Interviewer: The target is Shufflon protein B from Salmonella enterica, possibly a single domain of it: MCQSGIWQNVGAGNIQVVSVTAEAWRFPSTTAWCPAGKKVTGGGANCFTPGGSIWLVHSTPAGDNGWVATCDTTQNQYATIIVHALCL

The starting binder is an antibody Fv, numbered sequentially along each chain: VH: EVQLLESGGGVVQPGGSLRLSCAASGFTFSAQYMNWVRQAPGRGLEWVSAITPNGDKIYYADSVKGRFTISRDNSKNTLYLQMNSLRAEDTAVYYCAKFYGVIKQAGKVRPEDYWGQGTLVTVSS VL: DIVMTQSPLSLPVTPGEPASISCRSSQSLLDSNGKNLLDWYLQKPGQSPQLLIYLASNRASGVPDRFSGSGSGTDFTLKISRVEAEDVGVYYCMQFLDTPFTFGQGTRLEIK

This is the structural model for those sequences.
């Protein structure tokens, strides 16, 4: 990160990945929360359904300490999301 | 602890309007597909409406299409139901609910099922 | 709309005896992944509904193992192996395959 025109060390050596899986009708969605004292520095999600197409339609920080995401199968079926938060 | 708290119920004449609110806490409201379910006095449950986490898809029971509008404000963790052109058959306790889903974390499986206490709407002349 | 039909609608049971509730849907509740999109709820007197069984056969957290769900497609059953006084209330099945989501009429379980 650059502040005041110089780069600052953000402590990348202790990144912890937190993962949460949710399953639901058509729009699986959940939040991966960082442990107490850590902040979210990145995230992502995987969307799964065995029987068809699925899209990641929402993926964003949840405040400063989590990652939230949503999939959409576009069909009336059960589906899964895995959300990952990269915590420092 | 998860809480869903409905408000805005009351007595109204046929043709009138009411707006219900549901205040959510204890979970990531903005990530959740949310529902309204109603139960007429002495009767069974009837699903009314649903809205996706970001509000881009909305579903209604046929009995309320064109009269009821579901909405949400994720910055306030609040779900709404605007009820217009109310009829006697709309008399019910209205529940805010987050249905069915499972969370899997650290080898544990936890079903999510959250319901409010309900708010009574009475439509009478 | 998918119509959900429960039987019986009234179920008086002697404590300690088994109980069985049937739920039938007007069309298959199997999704393209082979999942039965059917839940069971209990509404105890004066309370909001609470989840008992999800995806036809899985007990929700904290639900005693005397409750079991079975069935597939259009025919589903909730069984209570030994009814206790705390099991009194109205039992609903709900399909969530397609909107509008729909409930059965409810089965009122009472101790006789």
């Amino acid at each position: 990160m650059c502040q005041s025109g110089i780069w600052q060390n953000v402590g990348a050596g202790n990144i912890q990945v937190v993962s949460v899986t949710a399953e639901a009708w058509r729009f699986p969605s959940t939040t991966a929360w960082c442990p107490a004292g850590k902040k979210v520095t990145g995230g992502g999600a995987n969307c799964f359904t065995p029987g068809g197409s699925i899209w990641l339609v929402h993926s964003t920080p949840a405040g400063d300490n989590g990652w939230v995401a949503t999939c959409d199968t576009t069909q009336n079926q059960y589906a899964t999301i895995i959300v990952h938060a990269l915590c420092l | 602890e998860v809480q869903l708290l409905e408000s805005g119920g009351g007595v109204v004449q046929p043709g009138g309007s009411l707006r219900l609110s549901c205040a959510a806490s204890g979970f990531t409201f903005s990530a959740q597909y949310m529902n309204w379910v109603r139960q007429a006095p002495g009767r069974g449950l009837e699903w009314v409406s649903a809205i996706t986490p970001n509000g881009d898809k909305i579903y209604y029971a046929d009995s309320v299409k064109g009269r009821f509008t579901i909405s949400r404000d994720n910055s306030k963790n609040t779900l709404y139901l605007q009820m217009n052109s109310l009829r006697a058959e709309d008399t019910a306790v209205y529940y805010c609910a987050k249905f069915y889903g499972v969370i899997k974390q650290a080898g544990k499986v936890r079903p999510e099922d959250y319901w409010g206490q309900g708010t009574l709407v009475t439509v009478s002349s | 709309d998918i119509v959900m039909t429960q039987s019986p609608l009234s179920l008086p049971v002697t404590p300690g005896e088994p109980a069985s509730i049937s739920c039938r849907s007007s069309q298959s509740l199997l999704d393209s992944n082979g999942k039965n999109l059917l839940d069971w709820y209990l509404q105890k007197p004066g309370q909001s509904p609470q989840l008992l069984i999800y995806l036809a056969s899985n007990r929700a957290s904290g639900v005693p193992d005397r409750f079991s769900g079975s069935g597939s497609g259009t025919d589903f059953t909730l069984k209570i192996s030994r009814v206790e006084a705390e099991d009194v209330g109205v039992y609903y099945c709900m399909q969530f395959l397609d909107t509008p989501f729909t409930f059965g009429q409810g089965t009122r379980l009472e101790i006789k």

Where does it sit?

Designer: Across the target's strands around V18–W25 and S29–T31, and by loop residues F27, P50 and Q77. The heavy-chain CDR-H3 pairs its backbone with target T21 and E23, and both chains meet target W25 and Y78. Every structure and binding outcome here comes from computation, not experiment. Each trial modifies the best design so far, called the reference.

Interviewer: What's the verdict on heavy-chain T28→P + light-chain D98→V?

Designer: Very unfavourable, with much weaker predicted binding. Heavy-chain T28 hydrogen-bonds to target T31, and light-chain D98 to target N76. Neither new side chain can do that, but the variant has no reliable pose, so the cause is uncertain.

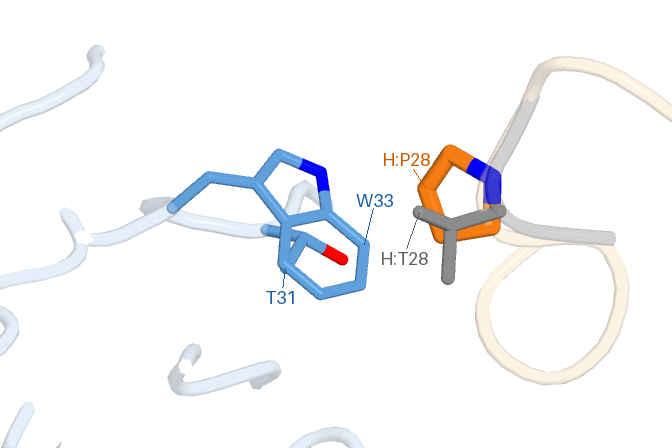
Heavy-chain T28→P overlaid on the reference pose near target T31 and W33, with the old side chain gray, the new one orange and the target blue. Each close-up shows one of several predicted models, with close polar atoms joined by dashes; the text follows the consensus of the predictions, so the two can differ.

Interviewer: Up, down, or flat: binding after heavy-chain T52→N + Y100→H?

Designer: Up, as modelled, so this becomes the reference. Heavy-chain N52 still rests on target F27, and H100 keeps tyrosine's hydrogen bond and packing with target Y78. Heavy-chain V102 loses its packing on target E23. These contacts don't explain the gain.

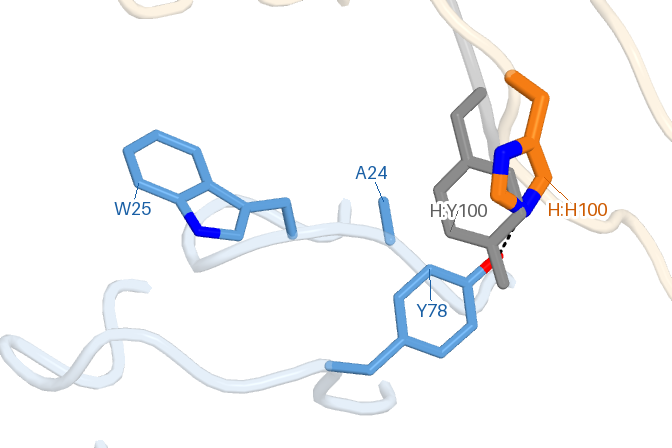
Heavy-chain Y100→H with target A24, W25 and Y78.

Interviewer: Does heavy-chain K104→E reduce binding to the target?

Designer: Yes, it's predicted to. This CDR-H3 residue keeps its backbone bond to target T21 but loses its packing there and its salt bridge with target E23. Placing an acid beside an acid is probably costly.

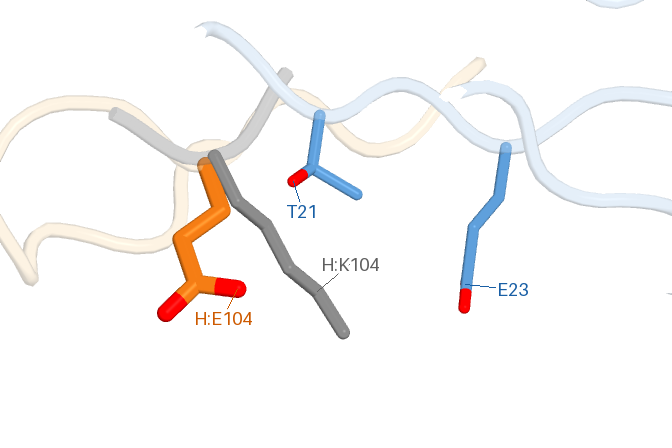
Heavy-chain K104→E with target T21 and E23.

Interviewer: What's the verdict on heavy-chain A31→I?

Designer: Favourable: predicted binding improves, and the mutation stays. In CDR-H1, alanine offers only a backbone hydrogen bond to target S29. Isoleucine keeps that and packs against target S29, T30 and V68, apparently covering surface a methyl group can't reach.

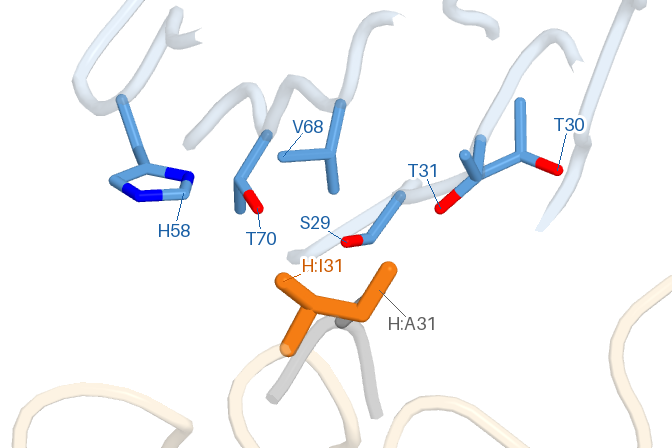
Heavy-chain A31→I with target S29, T30 and V68.

Interviewer: Up, down, or flat after heavy-chain K104→S + light-chain D31→Y?

Designer: Far down, by prediction. Serine can't replace lysine's salt bridge to target E23, and tyrosine is a bulky substitute for an aspartate that touches target Q77 and bonds to the Y78 backbone. No dependable pose emerges, so either could be responsible.

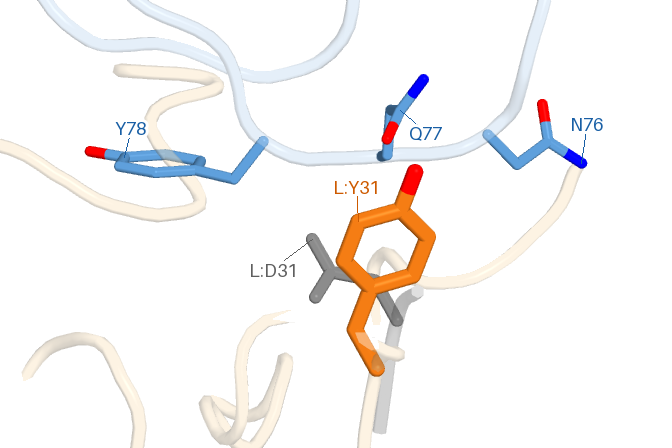
Light-chain D31→Y overlaid on the reference pose near target N76, Q77 and Y78.

Interviewer: Does light-chain L37→Y + F101→L reduce binding?

Designer: Yes, sharply, in the model. Light-chain L37 packs against target Y78, and F101 against target W25. Enlarging one and shrinking the other may spoil the fit around both rings, though the variant's placement is too uncertain to say.

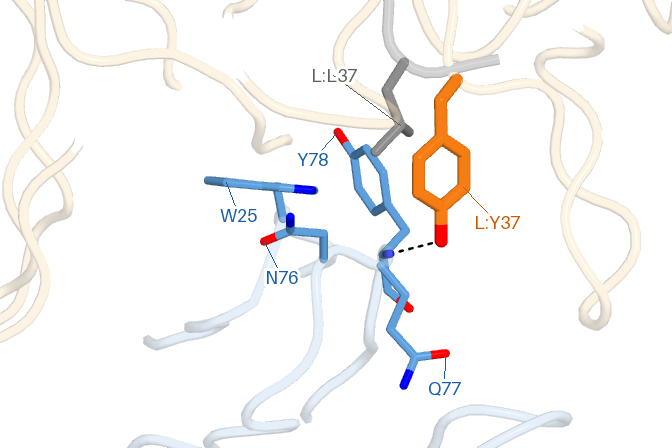
Light-chain L37→Y with target W25, Q77 and Y78.

Interviewer: What's the verdict on heavy-chain Y33→W + light-chain S32→G?

Designer: Very unfavourable for predicted binding. Heavy-chain Y33 lies against target W25 and F27, where tryptophan may be too large, and glycine lacks the hydroxyl that light-chain S32 offers target Q77. With no trustworthy pose, both explanations are guesses.

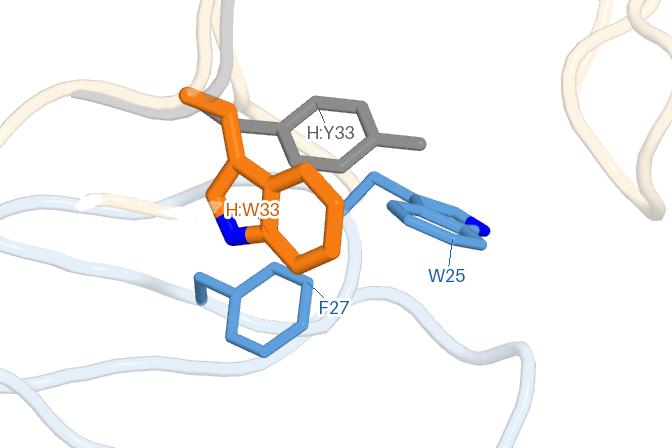
Heavy-chain Y33→W overlaid on the reference pose near target W25 and F27.

Interviewer: Up, down, or flat after heavy-chain T28→I?

Designer: Far down, as computed. Threonine now only grazes target T31 and W33. Isoleucine reaches target V68, but heavy-chain H100 loses both its hydrogen bond and its packing with target Y78. The binder may be shifting, at the expense of a more valuable contact.

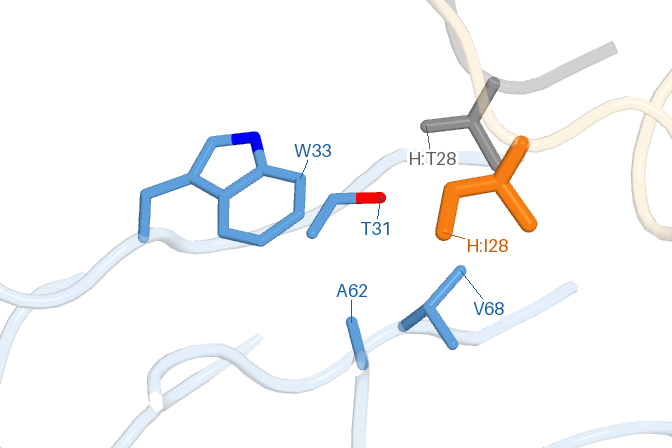
Heavy-chain T28→I with target T31, W33 and V68.

Interviewer: Does heavy-chain Y33→E + G101→V reduce binding?

Designer: No, it increases predicted binding, and both mutations join the reference. Glutamate still packs on target W25 and F27, so that spot needs no ring. In CDR-H3, glycine hardly reaches target E23 and A24, whereas valine sits against A24. That added packing may help, but neither mutation is tested alone.

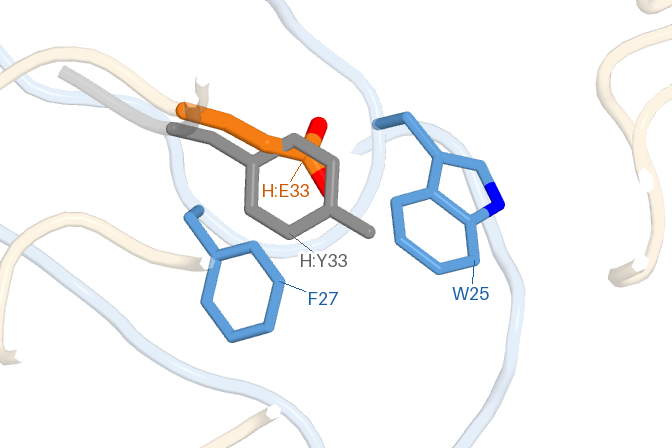
Heavy-chain Y33→E with target W25 and F27.

Interviewer: What's the verdict on heavy-chain T28→I + K57→R?

Designer: Neutral. Predicted binding is about unchanged, so the reference stands. Isoleucine packs on target T31 and W33 this time, where threonine merely brushes T31, so its effect seems to depend on context. Arginine keeps lysine's contact with target F27 and adds a salt bridge to target D72, but nears the like-charged target R26.

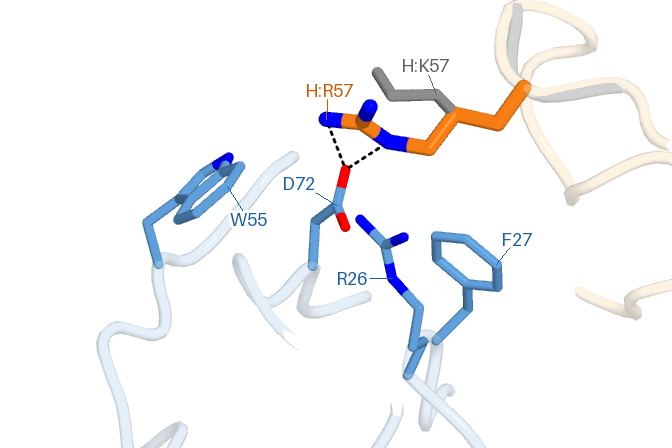
Heavy-chain K57→R with target R26, F27 and D72.

Interviewer: Up, down, or flat after light-chain S32→P?

Designer: Flat in the prediction, so it isn't kept. This CDR-L1 residue trades its hydrogen bond to target Q77 for packing. Light-chain N33 picks up a bond to Q77, and heavy-chain K57 a salt bridge to target D72, which may compensate.

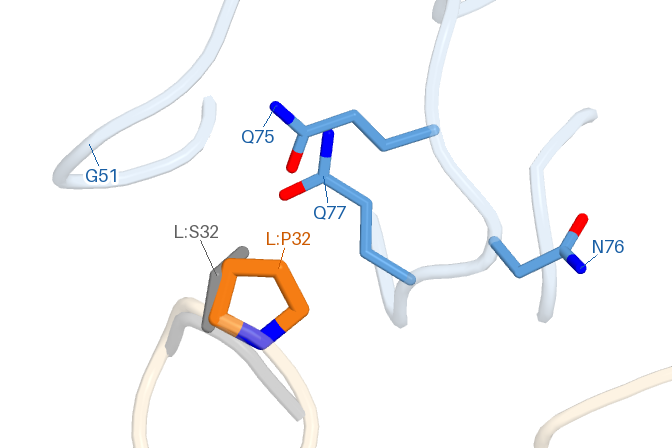
Light-chain S32→P with target G51, N76 and Q77.

Interviewer: Does heavy-chain K57→R + R110→Y reduce binding?

Designer: No, modelled binding holds, and so does the reference. Arginine again keeps the contact with target F27 and gains a salt bridge to D72 while approaching R26, so attraction and repulsion may cancel. Heavy-chain position 110 has no consistent target contact with either side chain.

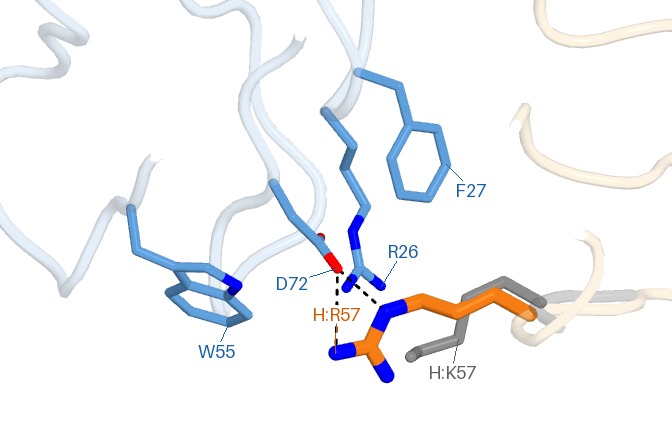
Heavy-chain K57→R with target R26, F27, W55 and D72.

Interviewer: What's the verdict on heavy-chain V101→H + I103→L?

Designer: Unfavourable, with weaker predicted binding. Histidine keeps valine's contact with target A24, adds P28 and bonds to the S29 backbone. Leucine packs on target A22 as isoleucine does, and light-chain L37 gains target Q77. The contacts don't explain the loss, and show that touching more needn't score better.

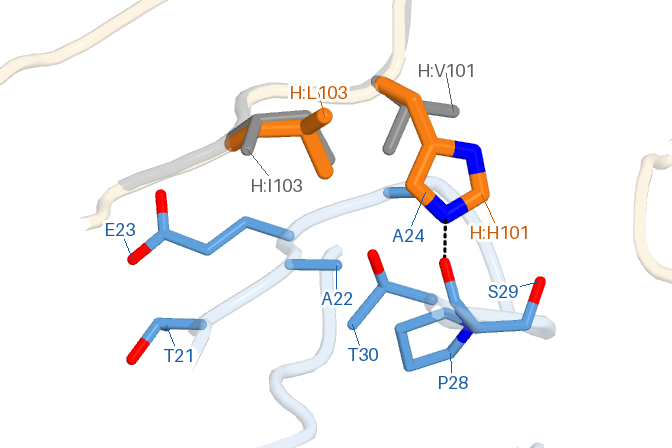
Heavy-chain V101→H + I103→L with target A22, A24, P28 and S29.

Interviewer: Up, down, or flat after light-chain F96→T?

Designer: Down, as predicted by the model. The backbone bond from this CDR-L3 residue to target W25 survives, but packing against target W25 and Y78 disappears. Threonine is probably too small to span the two rings.

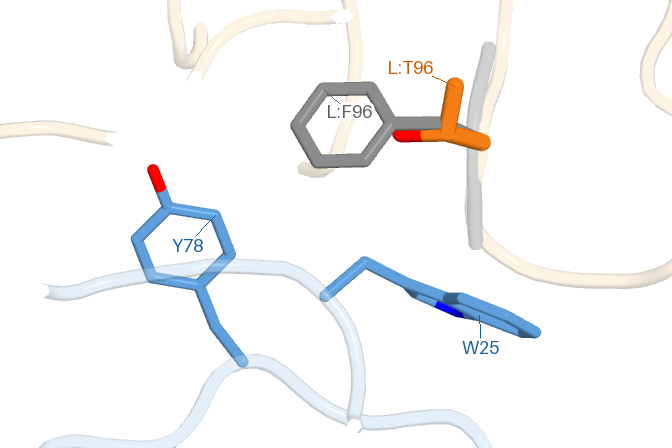
Light-chain F96→T with target W25 and Y78.

Interviewer: Does heavy-chain I31→S + light-chain L55→Y reduce binding?

Designer: Yes, computed binding falls. Serine touches target S29 and bonds to it through the backbone, but gives up T30 and V68. Tyrosine keeps leucine's packing on target Y78 and adds a hydrogen bond to E23. Packing also goes between heavy-chain K104 and target E23, light-chain K35 and target Y78, and light-chain F96 and target W25. The new bonds apparently can't repay those losses.

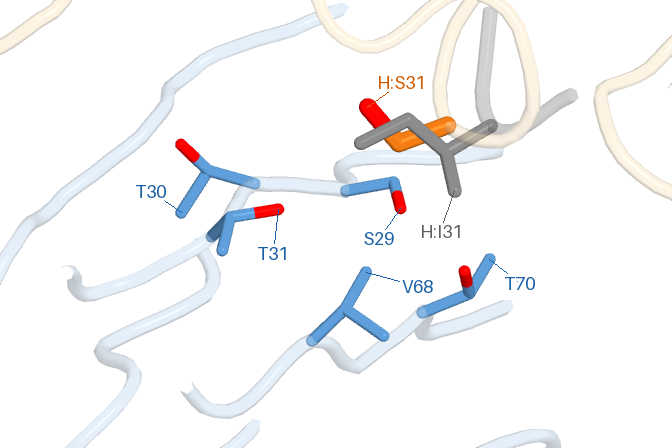
Heavy-chain I31→S with target S29, T30 and V68.

Interviewer: What's the verdict on heavy-chain I31→A + light-chain F96→I?

Designer: Unfavourable: predicted binding weakens. Alanine swaps packing on target S29, T30 and V68 for a backbone bond to S29. Isoleucine keeps the backbone bond to target W25 but loses phenylalanine's packing on W25 and Y78, suggesting hydrophobicity alone isn't enough. Heavy-chain K57 gains a salt bridge to target D72, while K104 stops packing on target E23.

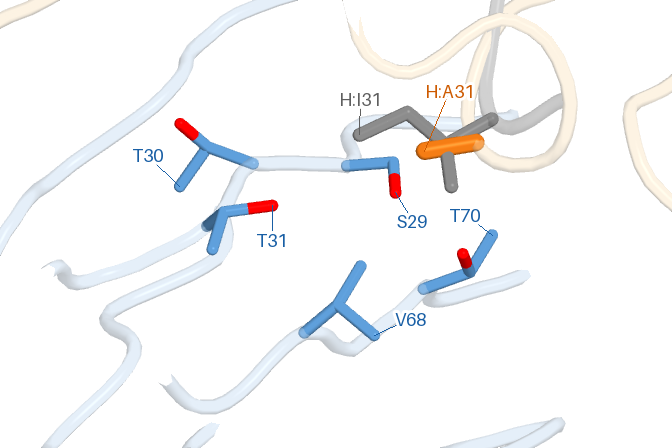
Heavy-chain I31→A with target S29, T30 and V68.

Interviewer: Which design is best overall?

Designer: The one carrying heavy-chain A31→I + Y33→E + T52→N + Y100→H + G101→V, with the light chain unchanged. It's predicted to bind far better than the start, with a confidently modelled interface.

Its sequence is: VH: EVQLLESGGGVVQPGGSLRLSCAASGFTFSIQEMNWVRQAPGRGLEWVSAINPNGDKIYYADSVKGRFTISRDNSKNTLYLQMNSLRAEDTAVYYCAKFHVVIKQAGKVRPEDYWGQGTLVTVSS VL: DIVMTQSPLSLPVTPGEPASISCRSSQSLLDSNGKNLLDWYLQKPGQSPQLLIYLASNRASGVPDRFSGSGSGTDFTLKISRVEAEDVGVYYCMQFLDTPFTFGQGTRLEIK

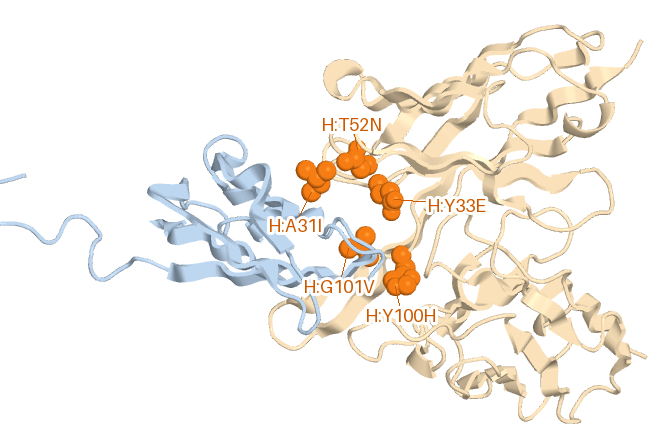
The whole final complex, with the target pale blue, the binder pale orange and side chains that differ from the start as orange spheres.

Interviewer: So what does this target want from a binder?

Designer: The predictions favor a CDR-H3 backbone paired with target T21 and E23, with a positive side chain at heavy-chain 104 for E23. They favor a branched hydrophobe at heavy-chain 31, covering target S29, T30 and V68, and an aromatic ring at light-chain 96, spanning target W25 and Y78. On evidence from paired mutations only, they also favor heavy-chain H100 at target Y78, V101 at target A24, and E33 and N52 at target F27.

They argue against an acid at heavy-chain 104, a small residue at heavy-chain 31 and losing the ring at light-chain 96. Light-chain D31, L37, D98 and F101 seem safest left alone, though each changes only alongside another mutation. Heavy-chain 28 is risky, while arginine at heavy-chain 57 and proline at light-chain 32 appear tolerated but bring no predicted gain.